# Varying a minibinder against a Cellvibrionales thioredoxin family protein

The target was a small thioredoxin family protein from Cellvibrionales. Its binding site combined helical surface, a little strand and several loops, one carrying a tryptophan and a proline side by side.

Target sequence: MREVVLVTGPNCHLCDLAEDILRPLLKRKNIKMTKRDISSDISLKKKYGLRIPVVLINGGIERDWPFTKLQIAQLLNYS

The starting design was a helical minibinder of 75 residues: GEEEERELRREFIRILKEAWRRYPGKLSVAEVRRILARLIELFREAEGSEERKEIIRDVKEIFESALEYVERRRQ

Predicted complex (target, then binder):
């Protein structure tokens, strides 16, 4: 099963918006979305702390907010 | 093509405006800066004066909200 990771953090309103974009798309495609908070992982904080929200697809493809449903759908097709 | 690129820019603008509309006065300075930076890039990518005028209105609206947000933070 394909997975998408949304990298989030505390006090991140843009992260909530990113989730709203992603949730209906990923539900329709039966893809699991996992949220990872930068506060729980120092490596995530170092890499993504100034970039959240970030979408990670199959562990290698990265897309920073803002992004569209179409852009994410196209990235999922390549993975 | 070119029409798909214009529609993508309009969708980005909708997303940026939704962040604005949904969290008036609550976005951090960093979040507002990201919205404005992306709007500036979309302005540079726009091909016609009407699209550019629309983007300018959106930037002005966001800038006014950012000023309100900064004033609240100083309290």
């Amino acid at each position: 099963m394909r997975e998408v990771v949304l990298v989030t953090g505390p006090n991140c309103h843009l992260c909530d918006l990113a989730e709203d974009i992603l949730r209906p798309l990923l539900k329709r495609k039966n893809i699991k979305m996992t949220k990872r908070d930068i506060s729980s992982d120092i490596s995530l904080k170092k890499k993504y702390g100034l970039r959240i929200p970030v979408v990670l697809i199959n562990g290698g493809i990265e897309r920073d907010w803002p992004f569209t449903k179409l852009q994410i759908a196209q990235l999922l097709n390549y993975s | 093509g070119e029409e798909e690129e214009r529609e993508l820019r309009r969708e980005f603008i909708r997303i940026l405006k939704e962040a604005w509309r949904r969290y008036p006065g609550k976005l951090s300075v960093a979040e507002v800066r990201r919205i404005l930076a992306r709007l500036i890039e979309l302005f540079r990518e726009a091909e016609g004066s009407e699209e550019r005028k629309e983007i300018i209105r959106d930037v002005k609206e966001i800038f006014e909200s950012a000023l309100e947000y900064v004033e609240r933070r100083r309290q």

All structures and outcomes here were computed, by predicting each complex and evaluating its interface, and none was measured. Each step made one or two substitutions in the parent, meaning the best binder design up to that point, and was compared with it.

## Step 1: Glu11→Gln/Arg22→Lys

This pair of substitutions in the binder's first helix ranked higher and became the parent. Gln11 rested against target Thr68 as the glutamate had, while Lys22 kept the arginine's salt bridge to target Asp20 and its contact with target Leu17. The unchanged contacts did not explain the gain, and neither substitution could be credited alone.

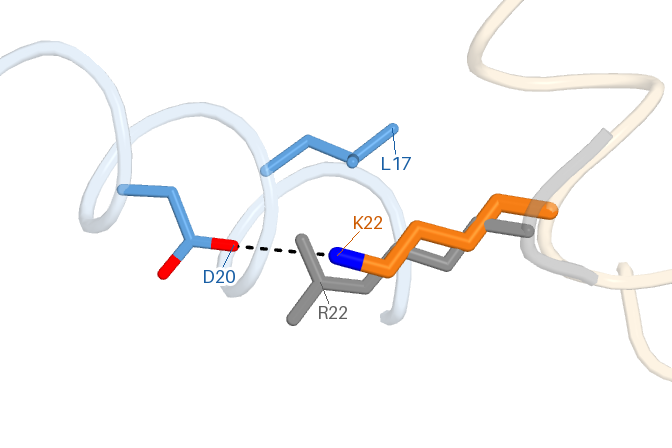
Arg22→Lys, with the old side chain in gray, the new one in orange, and target Leu17 and Asp20 in blue. Each close-up shows one of several predicted models, with close polar atoms joined by dashes; the text counts only contacts that most of the models share.

## Step 2: Phe12→Ser

With Phe12→Ser, the design was predicted to bind more weakly. The aromatic ring had reached from the first helix to target Pro66, Phe67 and Gln71, whereas serine only grazed target Thr68. It was probably too short to cover this patch.

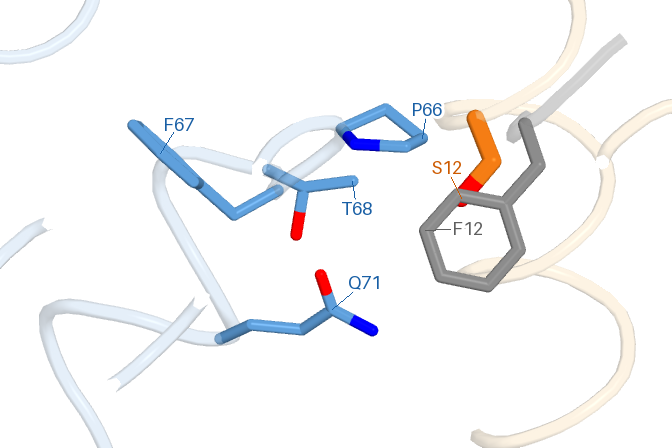
Phe12→Ser beside target Pro66, Phe67, Thr68 and Gln71.

## Step 3: Leu27→Tyr

The calculation strongly disfavored Leu27→Tyr. Leucine, in the loop after the binder's first helix, had leaned on target His13, and the tyrosine variant could not be placed reliably on the target. The larger, stiffer side chain may have crowded this corner.

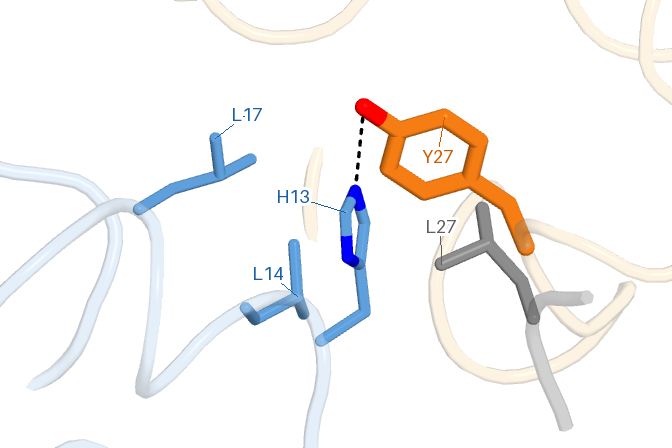
Leu27→Tyr with target His13, Leu14 and Leu17.

## Step 4: Leu8→His

Leu8→His ranked far lower than the parent. Early in the first helix, leucine had brushed target Thr68 and Gln71, while histidine only skimmed target Leu70. A polar ring may have suited this edge less well, but such faint contacts hardly explained so large a drop.

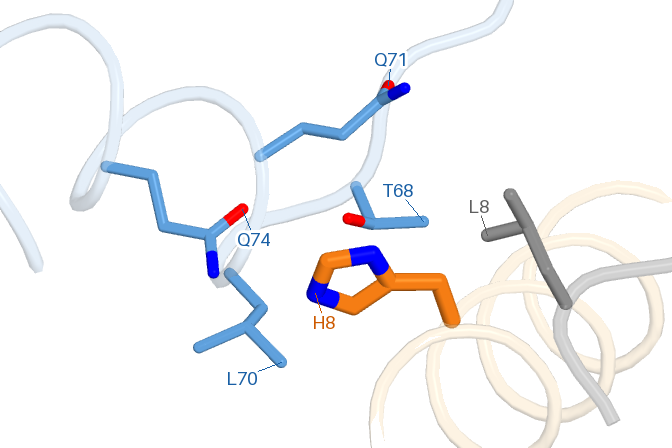
Leu8→His near target Thr68, Leu70, Gln71 and Gln74.

## Step 5: Ser65→Arg

Ser65→Arg, in the binder's third helix, was expected to reduce affinity sharply. The serine had no consistent contact with the target, yet the variant gave no dependable model of the complex. Interface contacts offered no reason, though arginine might have disturbed the binder's own fold.

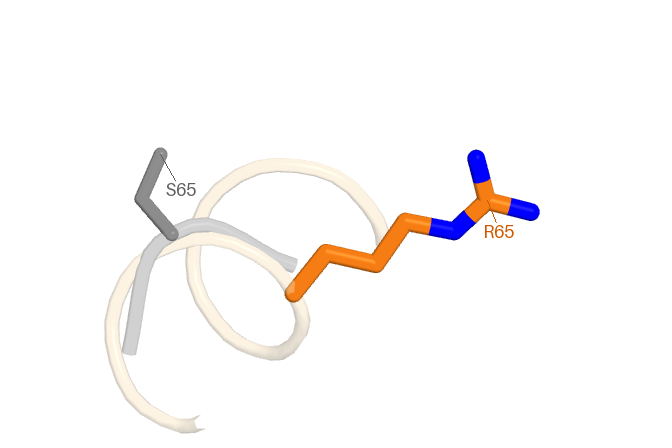
Ser65→Arg overlaid on the parent's pose, with no target residue near enough to draw.

## Step 6: Ala19→Gln

Much weaker binding was predicted for Ala19→Gln. The alanine's methyl group, on the first helix, had sat against target Trp65, and with glutamine the binder's position became uncertain. There was probably little room for a longer, polar side chain beside the indole ring.

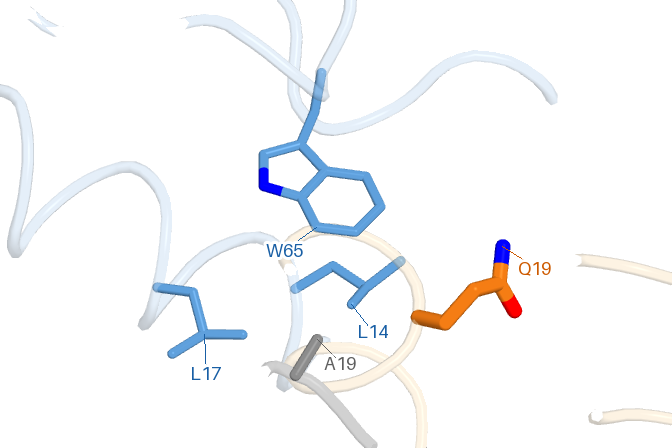
Ala19→Gln overlaid on the parent's pose, with target Leu14, Leu17 and Trp65.

## Step 7: Ile15→Ser

Ile15→Ser was heavily disfavored by the calculation. From the first helix, isoleucine had covered target Trp65 and Thr68, while the serine variant found no convincing placement. A small hydroxyl side chain likely could not replace that hydrophobic surface.

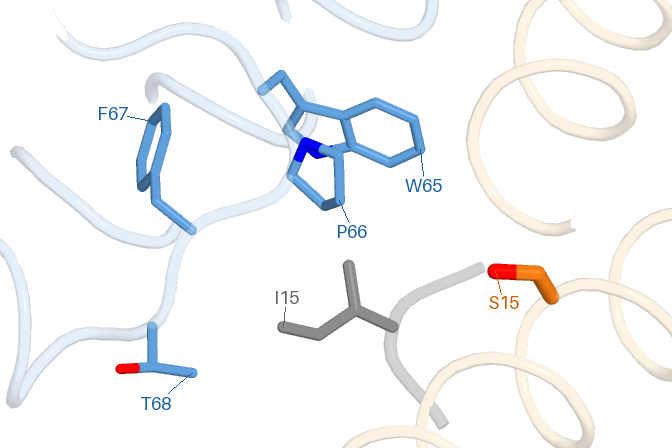
Ile15→Ser superimposed on the parent's pose, with target Trp65, Pro66, Phe67 and Thr68.

## Step 8: Phe12→Lys

The Phe12→Lys variant was predicted to bind more tightly and took over as parent. Lysine kept the contact with target Pro66 but gave up those with target Phe67 and Gln71. Its long hydrocarbon stem could plausibly lie against the proline where serine had fallen short.

Elsewhere, binder Arg38 gained a salt bridge to target Asp64 and a hydrogen bond to the backbone of target Trp65, while binder Arg34 lost its own bond to that backbone. Part of the benefit may therefore have been indirect.

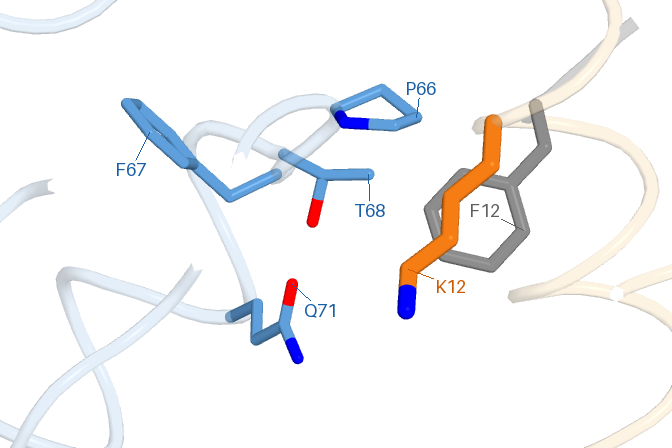
Phe12→Lys beside target Pro66, Phe67, Thr68 and Gln71.

## Step 9: Arg38→Asn

The calculation favored Arg38→Asn, in the second helix, and it was carried forward. Asparagine still touched target Pro66 but lacked the arginine's salt bridge to target Asp64 and its hydrogen bond to the backbone of target Trp65. Binder Arg34 regained its bond to that backbone. The two arginines may have competed for one spot, so that shortening one let the other settle.

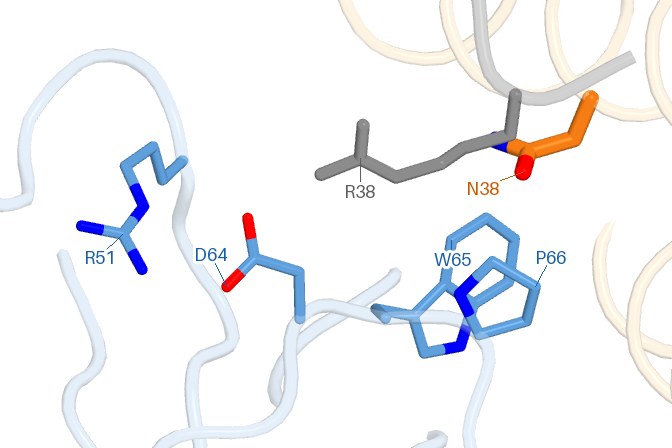
Arg38→Asn among target Arg51, Asp64, Trp65 and Pro66.

## Step 10: Leu39→His

A large loss of affinity was predicted for Leu39→His. This second-helix leucine had made no lasting contact with the target, so the interface did not explain why the variant had no trustworthy bound arrangement. Histidine may have upset hydrophobic packing between the binder's helices.

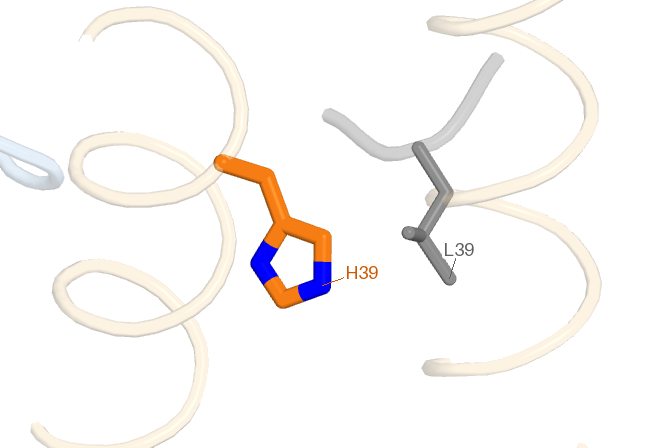
Leu39→His laid over the parent's pose, with no target residue close enough to show.

## Step 11: Ala19→Gln

Tried on the updated parent, Ala19→Gln again ranked far lower. Alanine had still been nestled against target Trp65, and the glutamine variant once more could not be positioned with confidence. The substitutions at binder positions 12 and 38 had apparently made this spot no more tolerant.

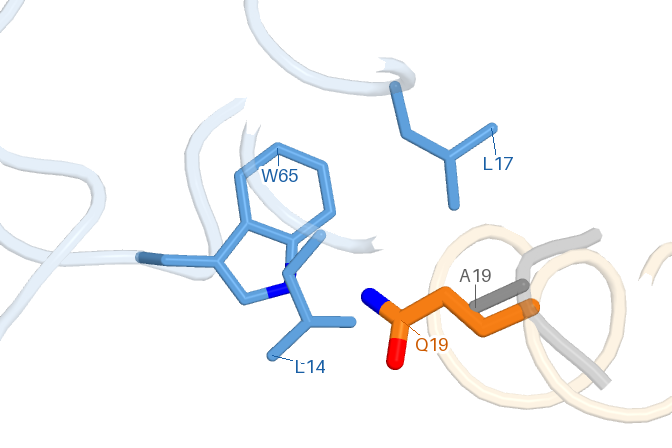
Ala19→Gln with target Leu14, Leu17 and Trp65.

## Step 12: Glu31→Ser

Glu31→Ser was expected to reduce affinity greatly. From the second helix, glutamate had lain against target His13 and Leu14, hydrogen bonding to both backbones and to the histidine side chain. Serine retained only the contact with Leu14. Binder Leu27 also lost touch with target His13, as did binder Arg34 with target Leu14.

These target residues lay at the start of a helix, where exposed backbone NH groups tend to welcome a carboxylate. Serine probably lacked both the reach and the charge for that role.

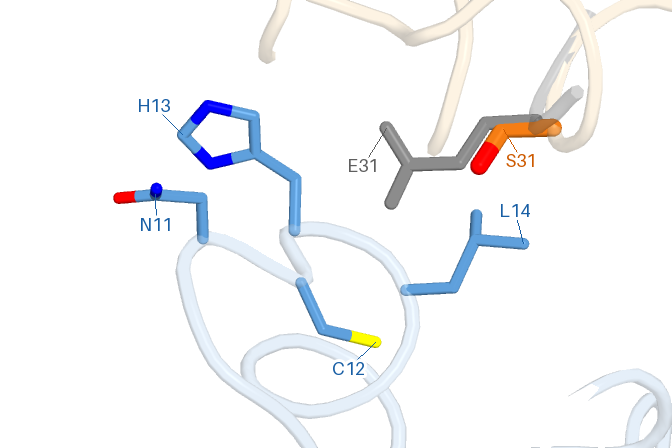
Glu31→Ser facing target Asn11, Cys12, His13 and Leu14.

## Step 13: Ala19→Val/Lys22→Leu

Together, Ala19→Val and Lys22→Leu ranked lower. Val19 met target Leu14 and Leu17 instead of Trp65, and binder Ile35 also came away from that tryptophan. Uncharged Leu22 could not keep the salt bridge to target Asp20 and scarcely reached target Leu17. Either the added bulk or the lost charge could have been responsible.

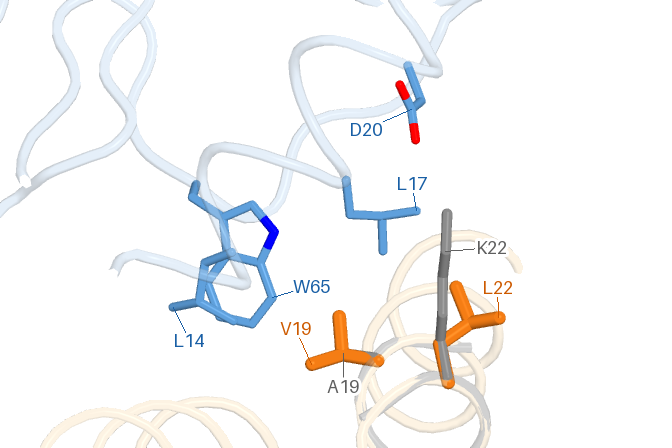
Ala19→Val/Lys22→Leu with target Leu14, Leu17, Asp20 and Trp65.

## Step 14: Leu8→Gln/Ala19→Leu

This double variant was predicted to bind much more weakly. Gln8 kept the leucine's contact with target Gln71 but not with Thr68. Leu19 exchanged target Trp65 for His13, Leu14 and Leu17, and binder Glu18 also reached target Leu17.

Meanwhile, binder Ile15 left target Trp65, binder Leu16 left target Pro66, and binder Arg34 lost its hydrogen bond to the tryptophan's backbone. Bulk at position 19 may have levered the helix off this loop, although the two substitutions were not tested separately.

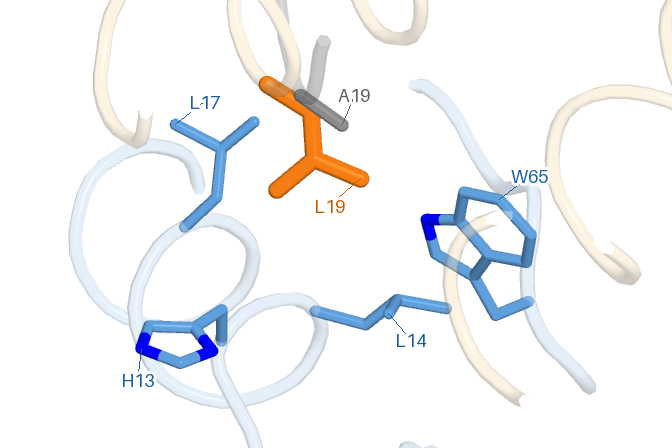
Ala19→Leu beside target His13, Leu14, Leu17 and Trp65.

## Step 15: Ile15→Val/Lys26→Met

The calculation disfavored Ile15→Val/Lys26→Met. Valine stayed on target Trp65 but lost the isoleucine's contacts with target Ile21 and Thr68, and binder Lys12 slipped off target Pro66. In the binder's loop, Met26 settled against target His13, which lysine had only brushed. That new contact perhaps failed to offset thinner packing along the first helix.

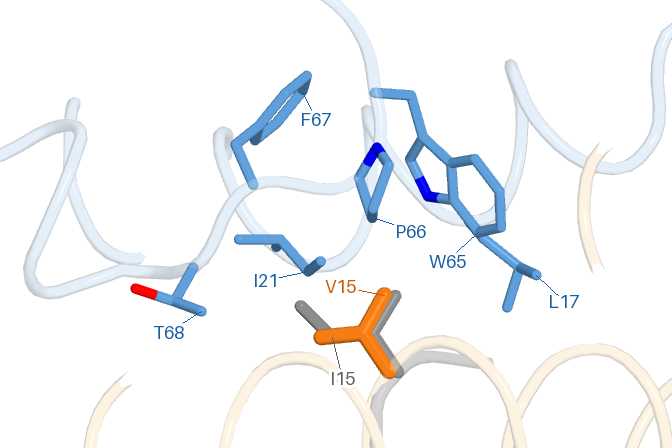
Ile15→Val with target Leu17, Ile21, Trp65, Pro66, Phe67 and Thr68.

## Step 16: Lys12→Gln/Lys22→Tyr

Lys12→Gln/Lys22→Tyr ranked far below the parent. Where Lys12 had rested on target Pro66, glutamine made only glancing contacts with it and with target Arg63, Thr68 and Gln71. Tyr22 lay against target Leu17 but gave up the salt bridge to target Asp20.

The backbone of binder Lys26 gained a hydrogen bond to target His13, while binder Ile15, Leu27 and Arg34 parted from target Ile21, His13 and Leu14, respectively. The loss of either lysine could have loosened the fit.

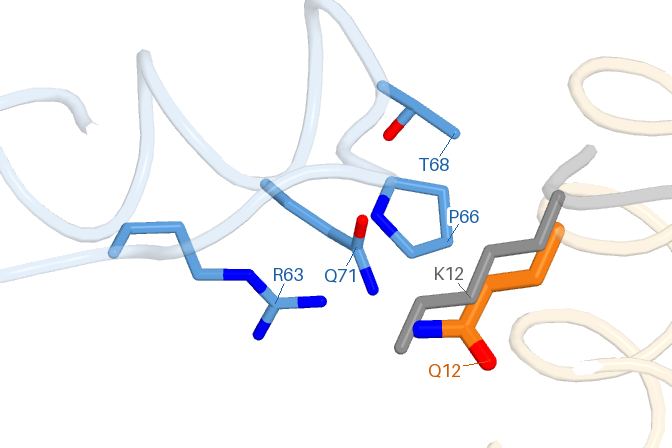
Lys12→Gln near target Arg63, Pro66, Thr68 and Gln71.

## The highest-ranked design

The best design was the one from step 9, carrying Glu11→Gln/Phe12→Lys/Arg22→Lys/Arg38→Asn. It ranked far higher than the start, and its interface was predicted with confidence.

Final sequence: GEEEERELRRQKIRILKEAWRKYPGKLSVAEVRRILANLIELFREAEGSEERKEIIRDVKEIFESALEYVERRRQ

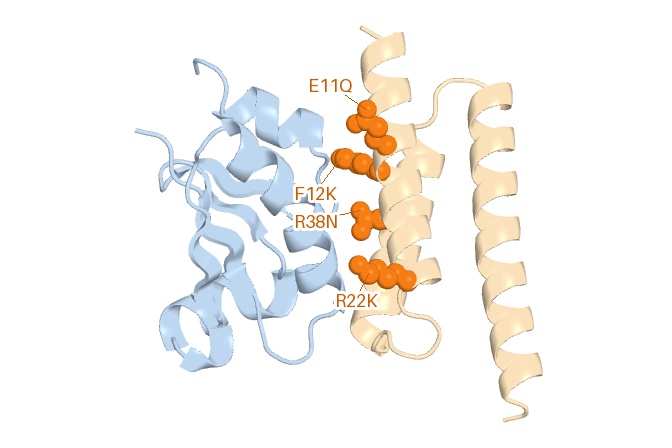
The whole final complex, with the target in pale blue, the binder in pale orange and side chains that differ from the start as orange spheres.

## What this target wants from a binder

The predictions favored a close hydrophobic fit around target Trp65 and Pro66, supplied by binder Ile15, Leu16, Ala19 and Ile35. Size appeared to matter in both directions: every variant that enlarged position 19 or shrank position 15 ranked lower, though some carried a second substitution. At the edges, leucine was preferred to histidine at binder position 8 and to tyrosine at position 27.

The favored polar anchors were binder Glu31, bonded to the backbone of target His13 and Leu14, and binder Arg34, bonded to the backbone of target Arg51, Ile52 and Trp65. Lysine did best at binder position 12, and asparagine outranked arginine at position 38 despite the loss of a salt bridge. A positive charge at binder position 22, facing target Asp20, looked worth keeping, although it was only removed in paired substitutions.

The calculations argued against crowding the target's tryptophan or cutting binder Glu31 back to serine. They also strongly disfavored histidine at binder position 39 and arginine at binder position 65, a reminder that residues without target contacts are not necessarily free to change.